# Mutations in a nanobody modelled against a nitrite reductase small subunit

Target, the nitrite reductase (NAD(P)H) small subunit from Verrucomicrobiota: MKKVAQTPFNKICEMNDIPHNAGVCALVDGKQIALFRIGDENELYAISNYDPFSKANVISRGIVGTMGEIPKVASPIYKQQFNLTNGQCIDNPKVSIPTYPIREQGGVVYVSAIENC

Starting nanobody (VHH): DVQLVESGGGLVQPGGSLRLSCAASGRTFRRSIVGWFRQAPGKAREFVVAINRFDSTDDAVSLEGRFTISRDNAKNTVYLQINSLRPEDTAVYYCASQRGYTDELDDDQSWYNYWGQGTLVTVSS

This is the structural model for those sequences.
């Protein structure tokens, strides 16, 4: 009763394989997922690599930043910005892309292809 | 730099209650999994309870629901309410949080990346 069904995690890469304040694309159970390592505390985020505005898998090449305390990424094509915590497009809130569970153990990054809620 | 600081430990009588606090600086608890662990003298550190960003919790079954976690996002603080205290609850209590972004609650301490220094709870026998 106290436990939710366990989310499957895949071992993907080492944390140092993700450039600081930048992203890489990983293939996780057939999905292209952009992984980001951000800030002095190496916070990790995982979001769909698909940019619905340009219809291309390019989010991992985006420029990271913050809006207040909100981490974000700007797509390299049309510069649409996505909130890394929930996938919502900042400039067009009716559009969002999925985010994915990500965690780290002993310097190794694990990602699930089961979308965050 | 991330710091987690536990407080509220002390000496209590059997059957009593105690609330521990864990305040964070250098990162926010709002989006993080936070857990409580404890280590009794001469024993391994063990899982007590954890909370995710949606306030879903998971607690150790052996503790019979006597331990309740809660979060105050405005104060960037997590609490542990301990009820019906027993002598075997005597331990150093640790707050910990995970790096990453997941809703999966896990009792394996190796997923917790940031740890406090602990606060001692002593239950008189």

The site spans target strand residues E43–A46 and I102–Q105, bordered by loops carrying T7, E41, T85 and N116. The nanobody meets it mainly through CDR3, with CDR1 alongside. Numbering is sequential along each chain, without an antibody scheme.

All structures and binding effects here are inferred by computation, not observed in experiments. Each design mutates the incumbent, the best nanobody so far, which is initially the starting sequence.

## G100V

Binder G100, in CDR3, lies lightly against target E43, L44, I102 and R103. The modelled interface after G100V is far less stable. No reliable binding pose emerges, probably because a branched side chain cannot fit where glycine approaches the target strands.

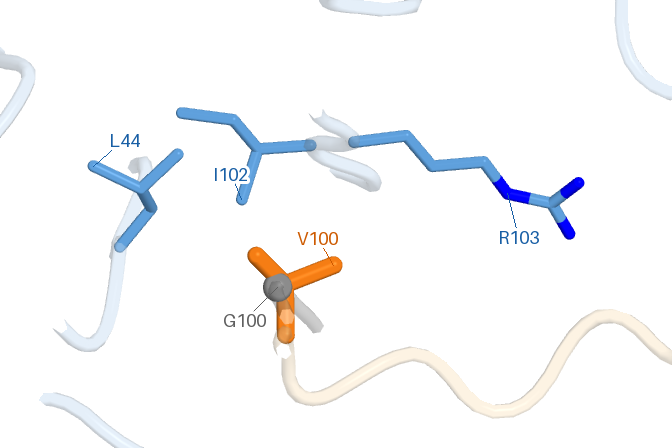
G100V near target L44, I102 and R103, with the old side chain gray, the new one orange and target residues blue. Each close-up shows one of several predicted models, with close polar atoms joined by dashes; the text follows the consensus of the predictions, so the two can differ.

## R53Y/T57P/D103N

In the binder, R53 (CDR2) grazes target T85 and N116, T57 has no lasting contact, and D103 (CDR3) brushes target N116. The model says these mutations greatly weaken the interface. Binder N103 packs against target N116, but Y53 and P57 make no persistent contact, and salt bridges to target K2 and K3 disappear. Their individual effects cannot be separated.

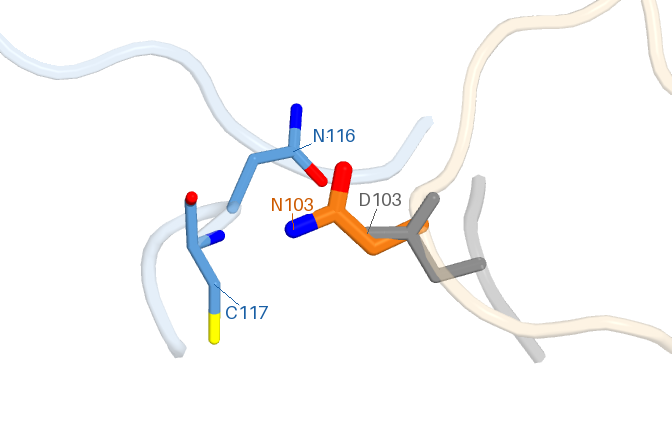
D103N beside target N116 and C117.

## R99D/Y114F

Binder R99, in CDR3, packs against target M15, N42 and L44, hydrogen-bonds to the backbone of target E41 and N42, and forms a salt bridge with target E104. Binder Y114 also hydrogen-bonds to the target E41 backbone. Predicted binding strongly favors the incumbent. The variant has no dependable pose, plausibly because aspartate brings negative charge into an acidic patch, although Y114F may contribute.

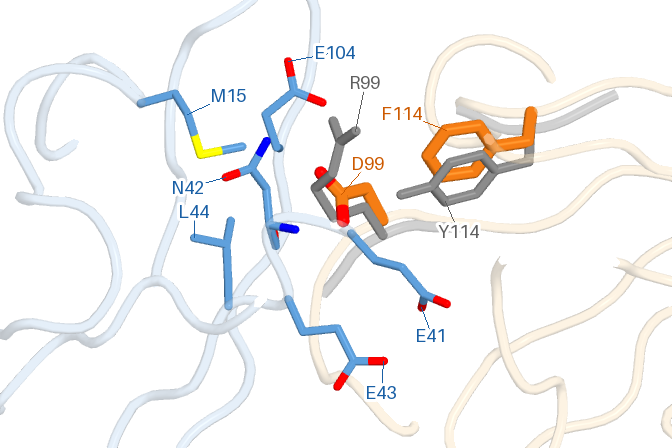
R99D/Y114F with target M15, E41, N42, L44 and E104.

## W111F

Binder W111, in CDR3, rests on target R103, E104, Q105 and Y110. After W111F, the interface is predicted to be much less stable. The model cannot place the nanobody with confidence, suggesting that a smaller aromatic ring cannot replace the broad indole on this surface.

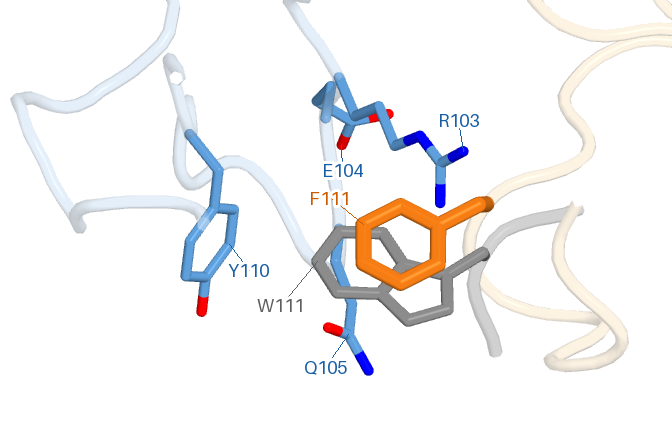
W111F with target R103, E104, Q105 and Y110.

## R31Y

Binder R31, in CDR1, packs against target T85. The model says R31Y strengthens the interface, and this design becomes the incumbent. Tyrosine keeps the same contact, so its advantage may come from offering threonine a flat surface that is more rigid than an arginine chain.

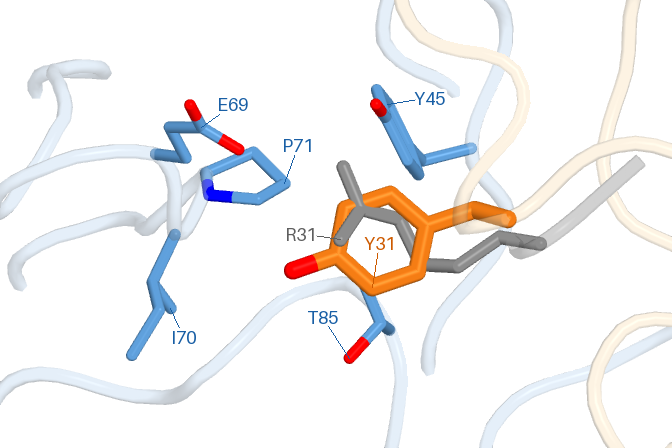
R31Y near target Y45, E69, P71 and T85.

## D59V/R99Y/E104Q

Binder D59 (CDR2) makes a backbone hydrogen bond with target K2, R99 occupies the acidic patch, and binder E104 (CDR3) packs and hydrogen-bonds with target T7. In predicted binding, the advantage goes to the incumbent. Binder V59 loses contact, while Q104 still engages target T7. Binder Y99 retains packing and gains a backbone bond to target L44, but lacks arginine's salt bridge and bonds to target E41 and N42, which may account for part of the decline.

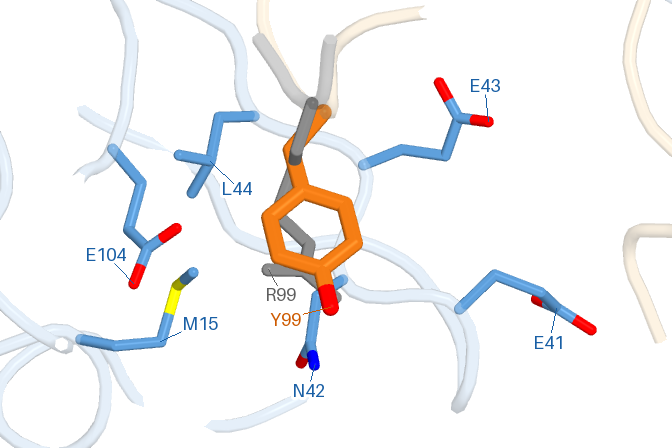
R99Y among target M15, E41, N42, L44 and E104.

## Y31N/L105N

Binder Y31 packs against target T85, while L105, in CDR3, has no regular target contact. The modelled interface after Y31N/L105N is less stable. Binder N31 only skims target T85, and N105 makes no lasting contact. The result is consistent with a need for bulk at position 31, though L105N could also matter.

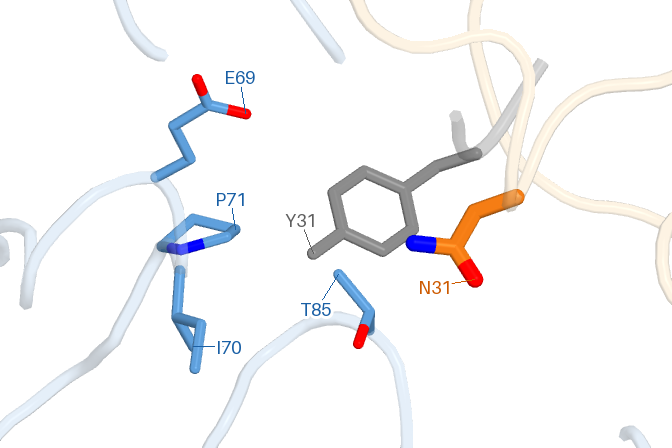
Y31N near target E69, P71 and T85.

## F54K

Binder F54, in CDR2, makes no sustained target contact. The model says F54K leaves the interface about as strong as before, and the incumbent stays. The lysine hydrogen-bonds to the backbone of target C117, while binder D1 loses a bond to target E41. An exposed bond at the target's chain end may be worth little.

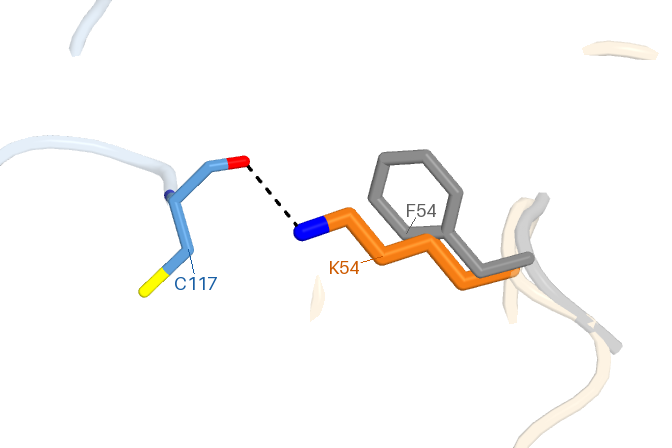
F54K beside target C117.

## R53L

Binder R53 makes only glancing contact with target T85. Against R53L, the incumbent has a large predicted binding advantage. Leucine has no stable target contact, but so small a change in contacts does not explain the result. Together with the design containing R53Y, it suggests that arginine supports the loop conformation or supplies useful charge.

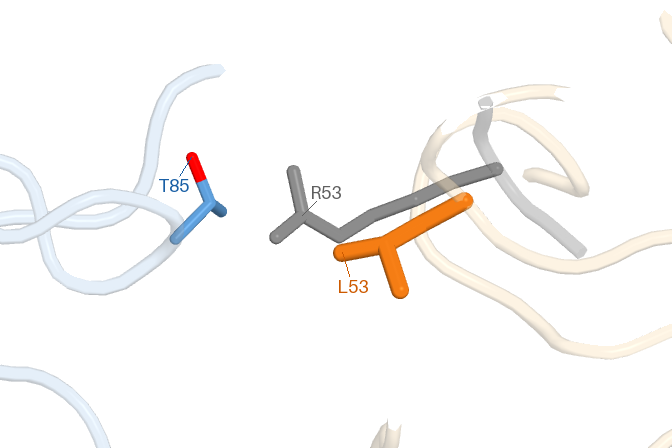
R53L near target T85.

## L105I/Y114F

Binder L105 has no persistent target contact, and Y114 hydrogen-bonds to the backbone of target E41. The interface after L105I/Y114F is predicted to be more stable, and both mutations enter the incumbent. Binder I105 remains out of contact and F114 only brushes target E41, so the contacts do not explain the gain. The tyrosine hydroxyl appears dispensable, which points to R99D as the likelier problem in R99D/Y114F.

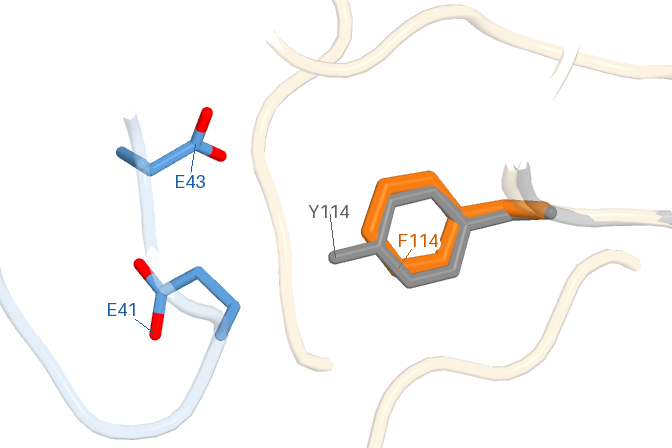
Y114F beside target E41 and E43.

## Y31D/G100M/D106N

Binder Y31 packs against target T85, G100 lies close to the target strands, and D106 (CDR3) forms a salt bridge with target R103. The model says these mutations severely weaken the interface. No credible pose remains. Methionine may crowd position 100, as valine appears to, but the design also removes an aromatic ring and a charge pair.

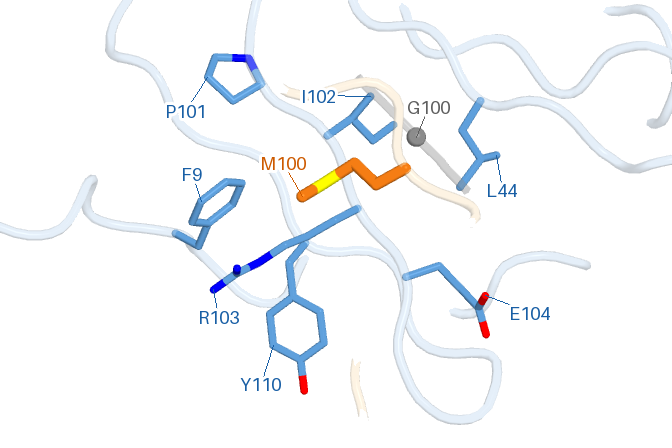
G100M laid onto the earlier design's pose, near target L44, I102, R103 and Y110.

## R99E/D103V/D107N

In the binder's CDR3, R99 bridges to target E104, D103 grazes target N116 and C117, and D107 has no consistent contact. Computed binding favors the incumbent by a wide margin. The variant finds no convincing pose. As with R99D, repulsion from the target's glutamates is a likely cause, though R99E is not tested alone.

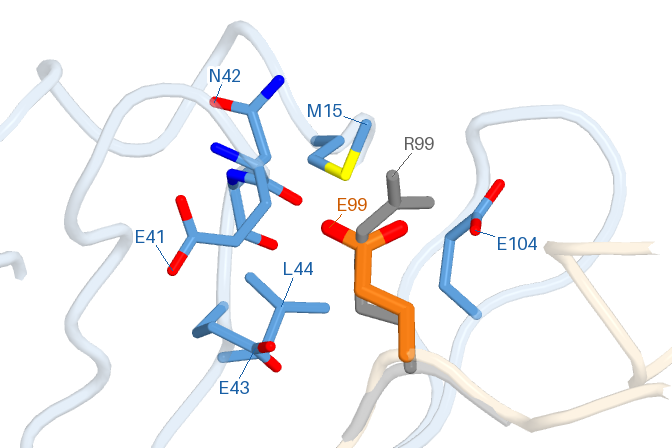
R99E laid onto the earlier design's pose, among target E41, N42, E43 and E104.

## G26L/D58E/E104D

Binder G26 (CDR1) brushes target E41, D58 (CDR2) has no lasting contact, and binder E104 packs against target Q6 and hydrogen-bonds to target T7. The modelled interface after these mutations is more stable, and all three are carried forward.

Binder L26 packs against target E41, D104 keeps the hydrogen bonds to target T7 and packs against it, and E58 stays out of contact. Nearby, binder T28 now packs against target E43, and Y31 gains packing and a hydrogen bond with target Y45, although binder Y101 loses its bond to target T85. A better-seated CDR1 may explain the gain, but no single mutation can be credited.

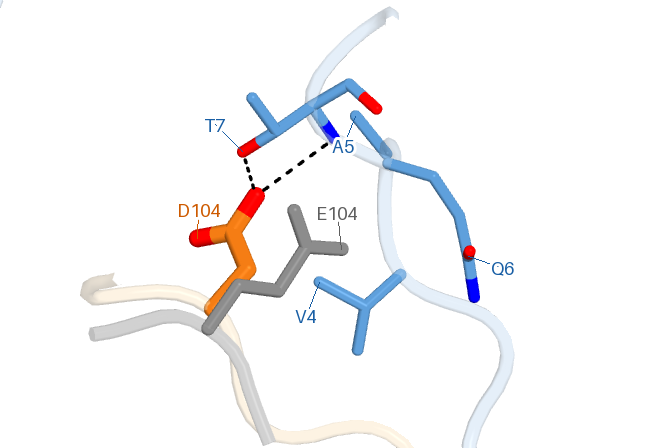
E104D beside target A5, Q6 and T7.

## R99I

Binder R99 packs along target N42–L44, hydrogen-bonds to the backbone of that region and pairs with target E104. The model says R99I drastically weakens the interface. No reliable pose is found even though no negative charge is added. This isolated change suggests that arginine's reach, positive charge and hydrogen-bond donors matter in themselves.

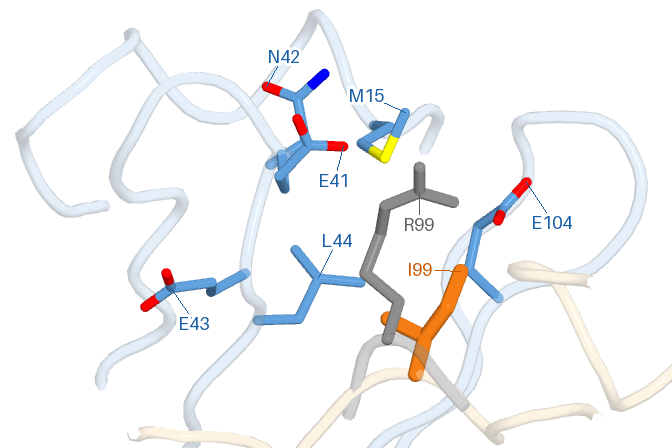
R99I laid onto the earlier design's pose, among target E41, N42, L44 and E104.

## D104L/S110Y

Binder D104 packs and hydrogen-bonds with target T7, and S110 (CDR3) does the same with target Q105. The incumbent has the advantage in predicted binding. Binder L104 leaves target T7 and merely grazes target P101, while binder Y110 still packs against target Q105 and bonds to it through the backbone. CDR1 also loses its contacts with target Y45. Leucine's inability to form side-chain hydrogen bonds is a plausible contributor.

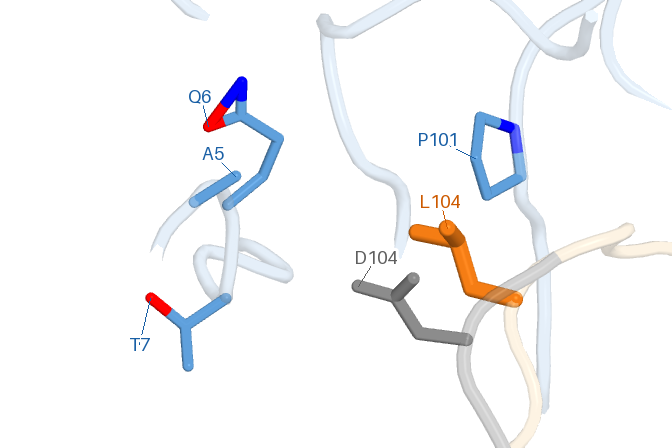
D104L near target Q6, T7 and P101.

## I105L

Binder I105 has no regular target contact. After I105L, the interface is predicted to be about as stable as before, and the incumbent keeps isoleucine. Leucine makes no lasting contact either. This reversion suggests that Y114F supplies the gain in L105I/Y114F, although the surrounding sequence now differs.

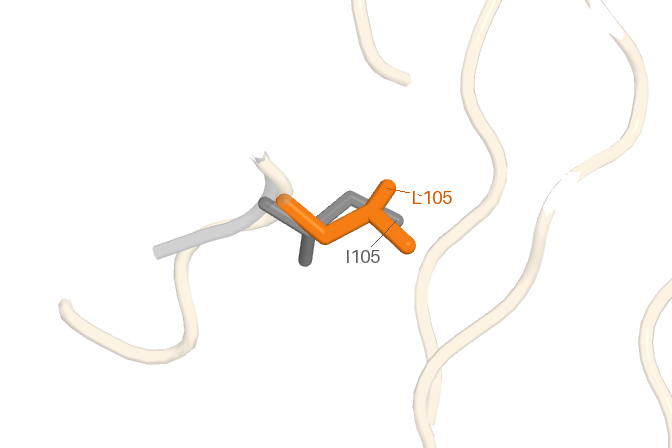
I105L, with no target residue close enough to be drawn.

## D103L/D107I

Binder D103 hydrogen-bonds to the backbone of target C117, while D107 has no sustained contact. The model says D103L/D107I weakens the interface. Binder L103 only brushes target N116 and C117, I107 stays out of contact, and Y31 loses target Y45. Removing a polar contact at this edge may be responsible, or the pair may shift the loops.

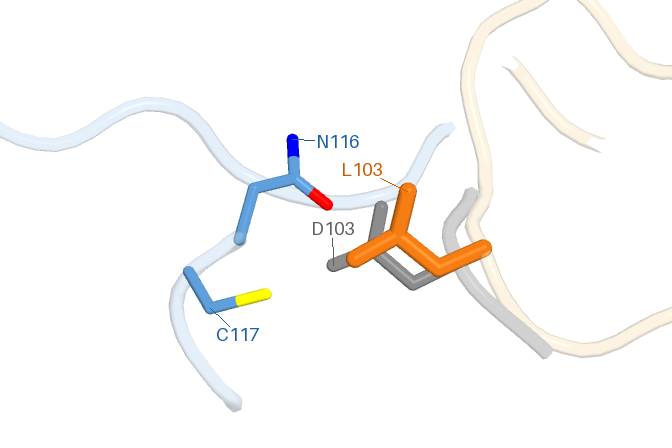
D103L beside target N116 and C117.

## L26N/T102K/F114H

Binder L26 and F114 both pack against target E41, while T102 (CDR3) lightly touches target T7, F9, P101 and N116. Predicted binding heavily favors the incumbent. Binder N26 and H114 only graze target E41 and E43, and R27 loses its salt bridge to target E43. Binder K102 packs against target F9, P101 and R103, but brings its positive charge close to that arginine. Repulsion and poorer packing probably both contribute.

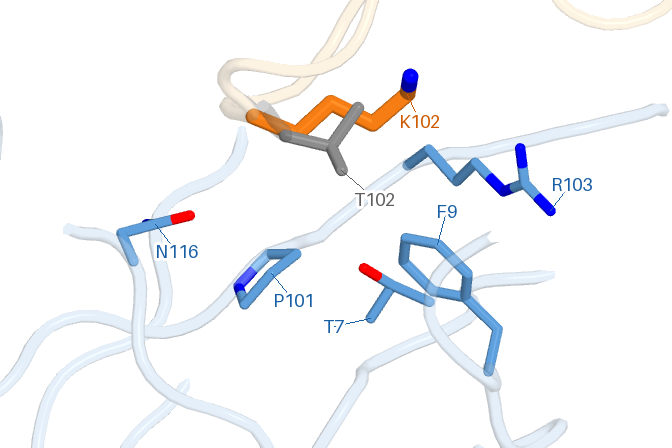
T102K among target T7, F9, P101, R103 and N116.

## The resulting nanobody

The best design comes from G26L/D58E/E104D and carries G26L/R31Y/D58E/E104D/L105I/Y114F relative to the start. Its predicted binding is far better than the starting nanobody's, and its interface is modelled with confidence.

Final sequence: DVQLVESGGGLVQPGGSLRLSCAASLRTFRYSIVGWFRQAPGKAREFVVAINRFDSTEDAVSLEGRFTISRDNAKNTVYLQINSLRPEDTAVYYCASQRGYTDDIDDDQSWYNFWGQGTLVTVSS

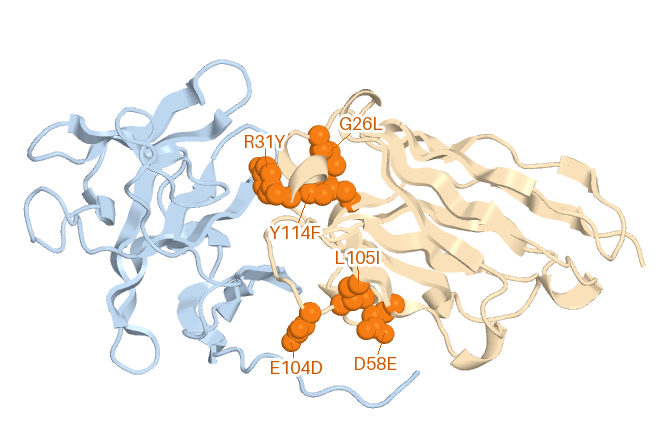
The final complex, with the target pale blue, the binder pale orange and side chains that differ from the start as orange spheres.

## What the target favors

The predictions favor a CDR3 built around binder R99, G100 and W111, each supported by a single substitution. Position 99 needs a long, positive hydrogen-bond donor for the acidic patch around target E41 and E104. Position 100 suits glycine, and position 111 needs a broad aromatic face over target R103–Q105 and Y110. Binder Y101, never mutated, packs against target Y45 and T85 and pairs with the backbone of target I102.

Around this core, the predictions favor tyrosine at binder position 31, against target T85 and Y45, and retaining R53, although its role is unexplained. Evidence from combined mutations supports hydrophobic side chains at binder positions 26 and 114 beside target E41, and aspartate at 103 and 104 for hydrogen bonds to target C117 and T7. Binder R27 and D106 supply complementary charges to target E43 and R103. Binder position 54 tolerates lysine, and 105 accepts leucine or isoleucine.

The modelled results argue against replacing binder R99, especially with an acid, adding bulk at 100, shrinking the ring at 111 or substituting leucine at 53. Less conclusively, they disfavor small polar residues at 31, leucine at 103 or 104, and a positive charge at 102 beside target R103.